Reshaping a minibinder for a Bacillus LHH domain-containing protein

The surface covered by our binder ran from a helix near the target's N-terminus, across strands bearing aromatic and aliphatic side chains, to another helix and the neighboring loops. It belonged to an LHH domain-containing protein from an unclassified Bacillus.

The target sequence, possibly a single domain of that protein, was: MDLSWLERFGDKYQAVEVTGTAKVMKQTSILDRRVYQMKDIDWNYVSSNPQAKGLSNLELAKKGRSPFYKDDTQIQLHHTTQREPGSMVELPASKHREYSKQLHGTIDDGESFRNDPVLKAQYERFRDYYWKQRAQDYQK

We began with this three-helix, 68-residue minibinder: MSDDEEDEEEIKGLSPEDREIFKEMREVTKFFKKKLKEAKKNGGSEEAYDELLTLRFQIIVPMIMNLD

Predicted starting complex, target first:
């Protein structure tokens, strides 16, 4: 492995350990995971995308909604593995869509948590909690 | 179409900077493809395999974010 490959991570991303909760089928789970967070989210930015509904990224995140990147696509939370729970990375939807081959082309097509409705719901509830927490962290 | 031919088609028309990033991503992909395959063959833990997947994302994602 070429260690120079890791040098670029710190320019744009930070690794944060996140503890959250998810309630699925009346059970609450405590979920710890590492999230690789973008450093350059503009929390005051108001996207022209109709899905932003004229709200700033901070206002969206306070509601548990994904903020928008400067290209007016949503910043999504993606697993780095195919397992739930698992580490996650923030990535604009445009980049994920355009470079899906580069992101996923080495991954085995084996089992995915997305085929398990309980694990899928767990992920979705964590995501909503996550963005609310992200907004609180920014305001501190 | 071979992987090499498909790869050359993908970089056609890119800026010089973006071509270099794509070439770097291909080297990272080749490296991790080999490491992931070895981890499966050697009976490594699911945790070790997932750490390799995560490390690959940690490297690839900043490269993608530098593409124009």

All structures and binding outcomes here were predicted by computer, with nothing measured.

The binder's third helix lay across the target's strands and reached the helices on either side, while its first and second helices added contacts around them. Each design was made from the best one so far, which I'll call the template.

The first design, L36I, left the modelled interaction about the same. The binder's L36, in the second helix, only grazed target T106, and isoleucine did likewise. Moving a branch on so lightly engaged a side chain apparently mattered little, and the template stayed.

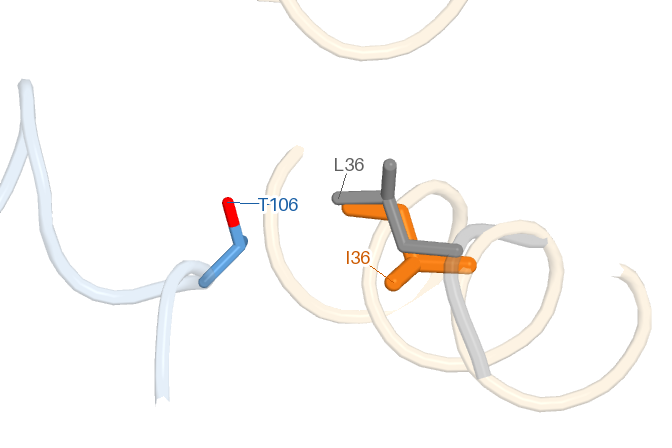
L36I beside target T106, with the old side chain gray, the new one orange and target residues blue. Dashes in these pictures mark polar contacts in a single prediction; the text counts only contacts that most of the models share.

With E24K, also in the second helix, the modelled interaction got stronger. The glutamate had formed a salt bridge with target R8, whereas the lysine paired with target D2. Nearby contacts shifted too: binder I21 met target W5 as V28 and F31 left it, and binder F32 met target M1 as L55 left it. Switching charged partners may have seated the helix better against the target's N-terminus. This became the template.

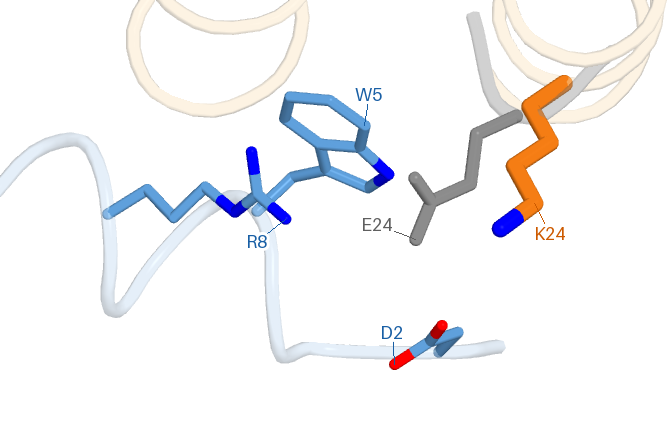
E24K with target D2, W5 and R8.

D68Y, at the binder's C-terminus, was disfavored by the calculation. The aspartate's backbone had hydrogen-bonded to target Y99, but the tyrosine merely brushed K95 and Y99. The ring seemingly found no pocket to repay the lost bond, and the mutation was dropped.

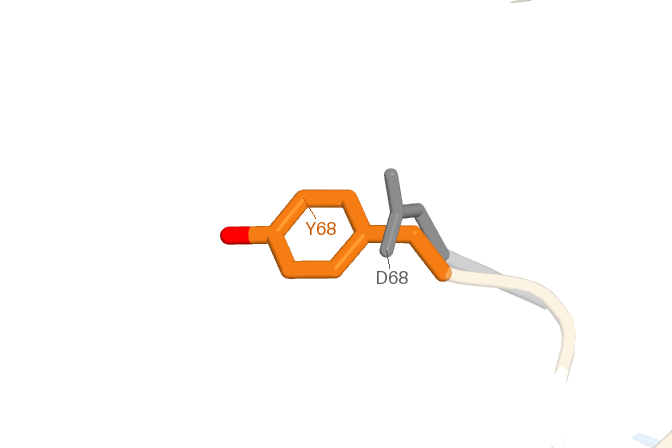
D68Y, with no target residue near enough to be drawn.

Next came E10Q+L53I, which made no appreciable difference to the modelled interface. In the first helix, E10 had no lasting partner in this template, while glutamine hydrogen-bonded to target Q102 and the E98 backbone and rested against Y99. In the third helix, either residue at 53 touched target T81. Binder D3 and D7 gained salt bridges to target K101, but I64 and M65 lost contacts with target K95, perhaps offsetting the gains. Neither mutation was kept.

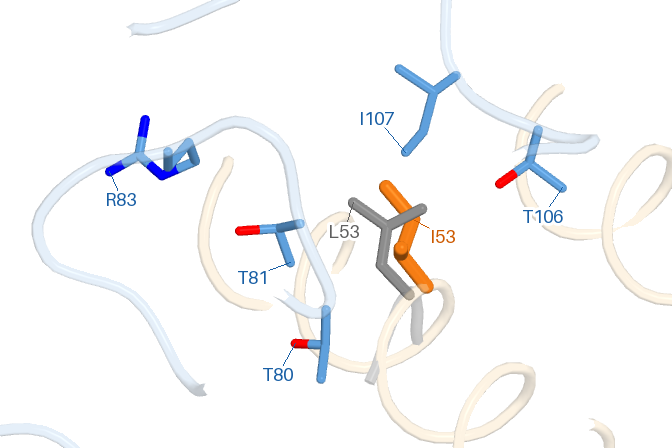
L53I with target T80, T81, R83, T106 and I107.

The modelled interface improved with D7N+F57I. Position 7, in the first helix, held no persistent contact before or after. F57, midway along the third helix, had pressed against target T80, V89, L103 and H104. The smaller isoleucine retained T80 and L103, while binder V61 picked up target V89 and binder T29 reached target G105. A compact hydrophobic side chain may have let its neighbors settle closer, although neither mutation was tested alone. Both joined E24K in the template.

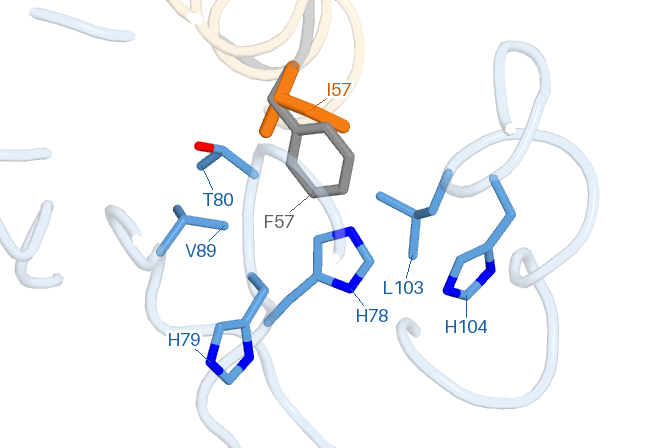
F57I among target H78, T80, V89, L103 and H104.

Q58M+I64V, both in the third helix, was computed to be unfavorable and was discarded. Q58 had lain against target F9 and Y36; methionine kept Y36 but traded F9 for Y13 and V89. Valine at 64 touched the same target residues as isoleucine, K95, Y99 and L103, with less hydrocarbon to offer. Farther off, binder K33 and L36 let go of the target loop around T106. Either mutation, or both, could have been responsible.

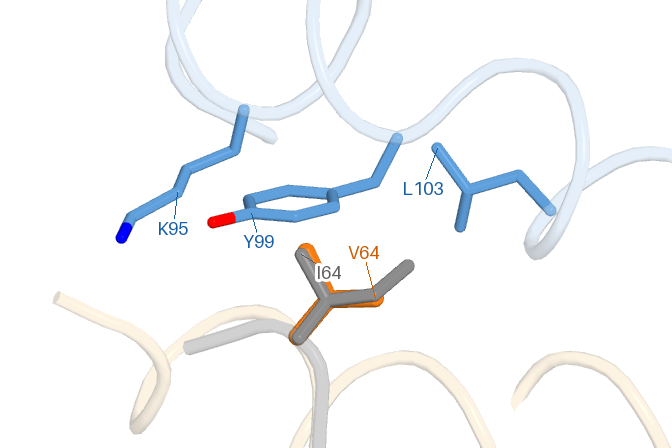
I64V with target K95, Y99 and L103.

E10Q on its own was neutral in the calculation. In the current template, binder E10 formed a salt bridge with target K101, and glutamine replaced that with a hydrogen bond to Q102. One polar contact appeared to be worth about as much as the other, so the glutamate remained.

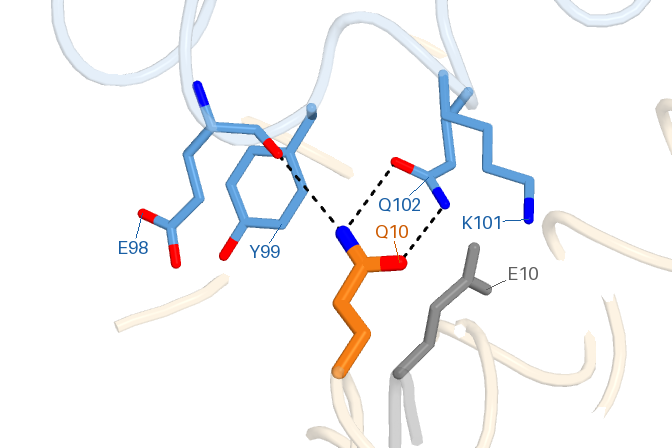
E10Q with target E98, Y99, K101 and Q102.

For E46Q+L53I, in the third helix, the modelled interaction held level. Removing the charge at 46 reduced a salt bridge with target R83 to simple packing, while isoleucine at 53 reached target I107 as well as T81. That salt bridge looked dispensable, possibly because binder D50 also paired with R83. The template was unchanged.

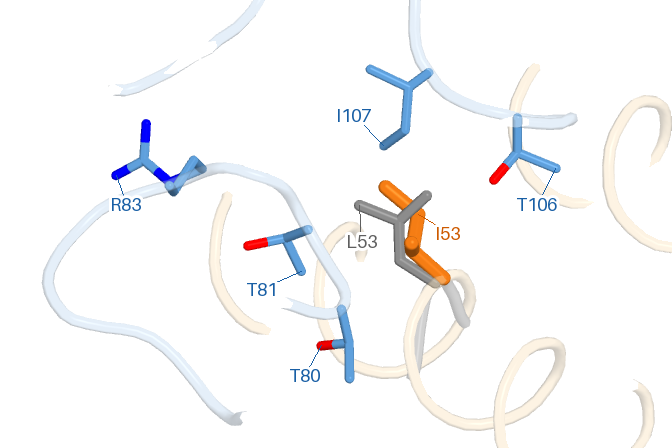
L53I near target T81, R83 and I107.

Taken alone, L53I produced no real change in predicted binding and was not adopted. The isoleucine again added target I107 to its contact with T81, and binder K33 again lost its hold on target G105 and T106. A gain on one part of that loop may have been cancelled by a loss on another.

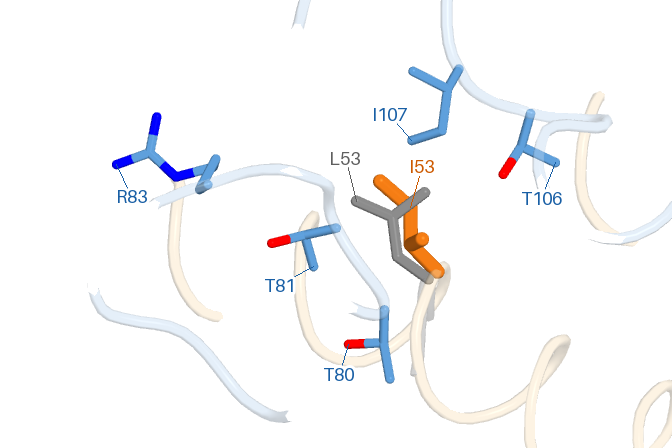
L53I and the target residues around it, including T81, T106 and I107.

With P62K, the modelled interface deteriorated. The proline, in the third helix, had nestled against target W5 and F9, and lysine kept only F9. Binder L55 also lost target L6, and binder Q58 lost F9. We usually expect proline to disturb a helix, but here its compact ring, or the local shape it imposed, probably suited the aromatic patch better than a long, charged chain. Proline stayed.

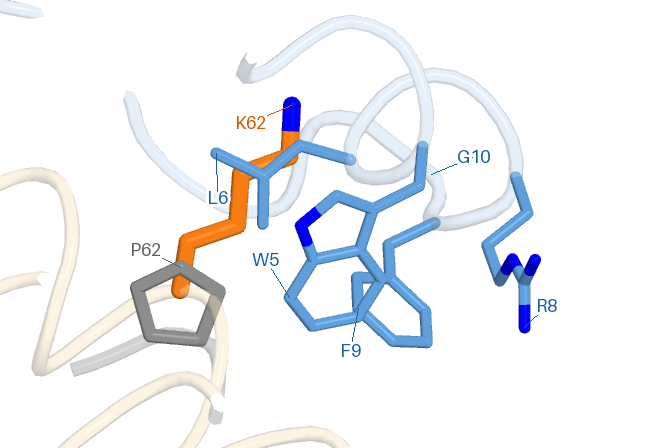
P62K with target W5, L6, R8 and F9.

F31Y, in the second helix, was neither favored nor disfavored by the calculation. Both rings leaned on target M1, and the added hydroxyl found no new partner, so the template kept its phenylalanine.

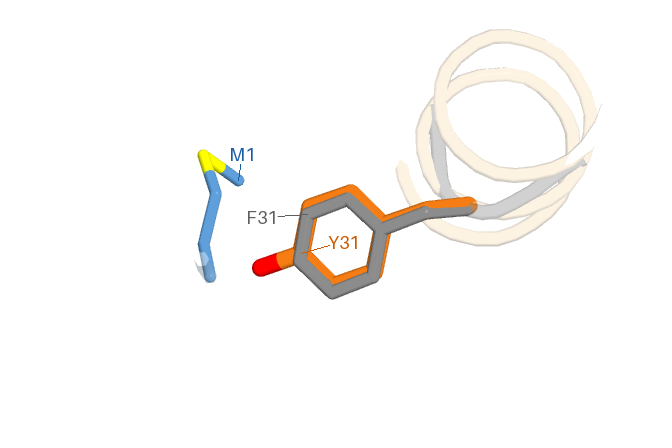
F31Y beside target M1.

The pair E27I+F31Y left the modelled interaction much as it was, and was set aside. Position 27, a turn earlier in the same helix, did not engage the target as either residue, and Y31 still met target M1. Binder L36 and R56 shifted their packing from target T106 to I107, with no evident net effect.

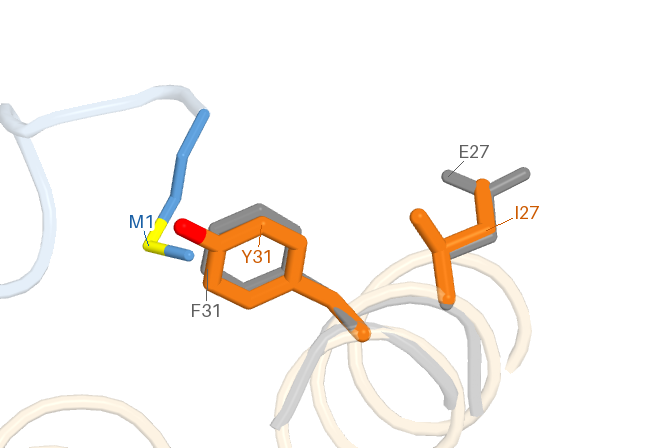
E27I+F31Y with target M1.

E17D made little difference to predicted binding. It shortened an acidic side chain in the second helix that had no regular target partner at either length. The template carried on without it.

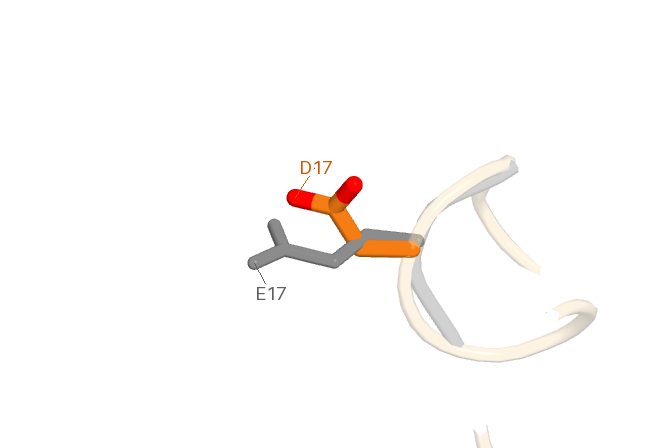
E17D, with no target residue close enough to appear.

Combining these earlier mutations as E10Q+E17D also left the modelled interface on a par with the template. Position 10 once more exchanged target K101 for Q102, and position 17 stayed out of contact. Neither was carried forward.

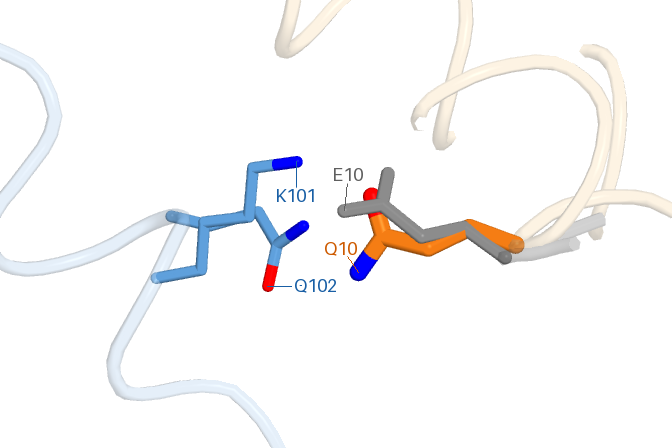
E10Q with target K101 and Q102.

Under I21M+R56L, the modelled interaction got far weaker. Methionine at 21, in the second helix, preserved the contact with target W5. In the third helix, R56 had hydrogen-bonded to the backbone of target Q102 and L103 and lain against T106, and leucine did none of this. Arginine is well suited to the exposed carbonyls at the end of a helix, to which a leucine side chain cannot donate hydrogen bonds. That loss was the likelier cause, though the mutations were not separated. The design was rejected.

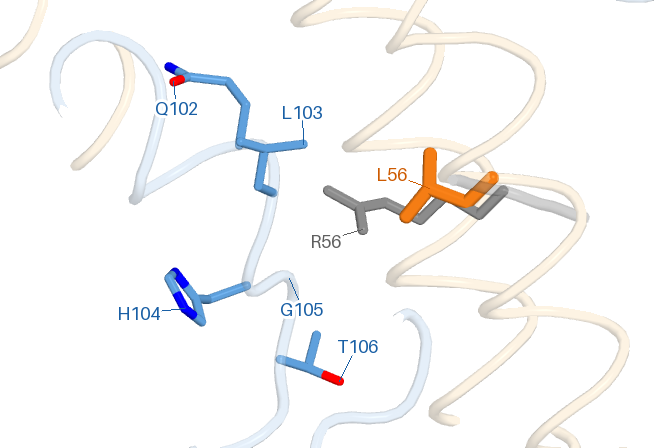
R56L with the target stretch from Q102 to T106.

S2T+L55E was computed to be roughly neutral and was not retained. Position 2, in the binder's N-terminal tail, stayed clear of the target. L55, in the third helix, had touched target L6, and glutamate gave that up. The contact was presumably marginal, perhaps because binder I59 also covered L6.

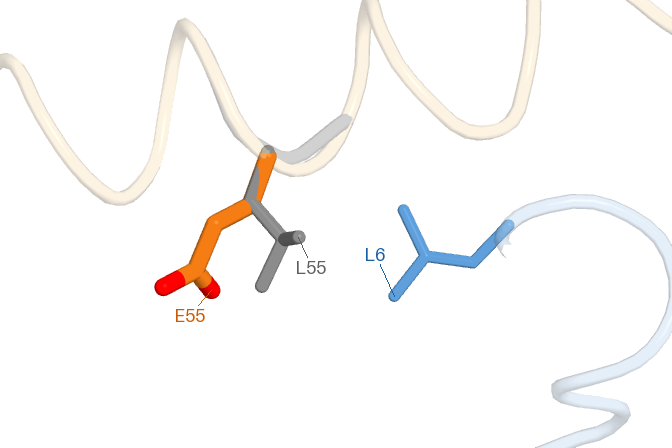
L55E beside target L6.

With N66A, near the end of the third helix, predicted binding hardly moved. Alanine touched target W5 just as asparagine had, suggesting that the amide was not needed there. The template stood.

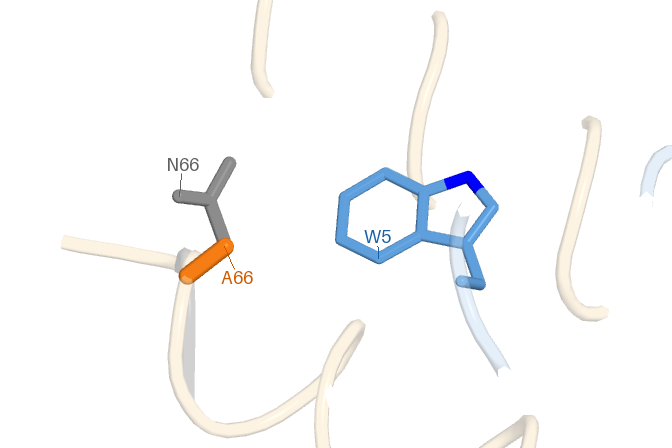
N66A beside target W5.

The best design overall was therefore D7N+E24K+F57I, which the calculation favored over the start and whose interface was predicted with confidence.

Its sequence was: MSDDEENEEEIKGLSPEDREIFKKMREVTKFFKKKLKEAKKNGGSEEAYDELLTLRIQIIVPMIMNLD

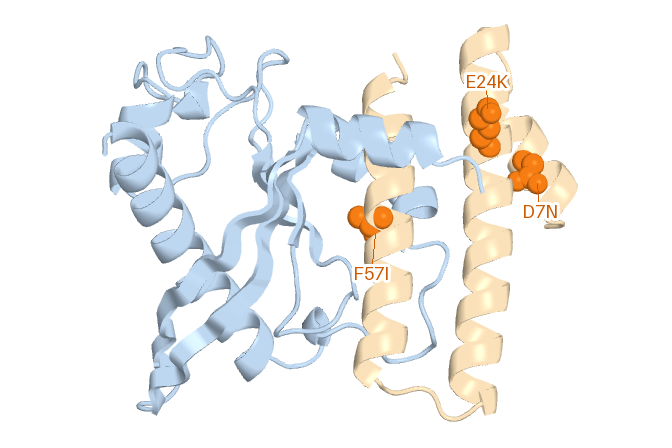
The final complex, with the target pale blue, the binder pale orange and the side chains changed by D7N+E24K+F57I as orange spheres.

So what did this target want from a binder? The predictions favored an interface carried by the third helix, with largely hydrophobic packing: binder I57 against target T80 and L103, V61 and M65 over the strands, I64 against Y99 and L103, and P62 against W5 and F9. Polar binder residues sat among them, with T54 hydrogen-bonding to target T80, Q58 against F9 and Y36, and R56 bonding to the backbone of Q102 and L103. Lysine was preferred to glutamate at binder position 24, near target D2, and isoleucine at 57 was favored in company with asparagine at 7.

The calculation tolerated the mutations tried at binder positions 2, 10, 17, 27, 31, 36, 46, 53, 55 and 66 without rewarding them. It argued against lysine at 62, tyrosine at 68, the pair Q58M+I64V and, most strongly, I21M+R56L. On these predictions, the features to preserve were compact packing along the third helix and an arginine able to reach the target's backbone.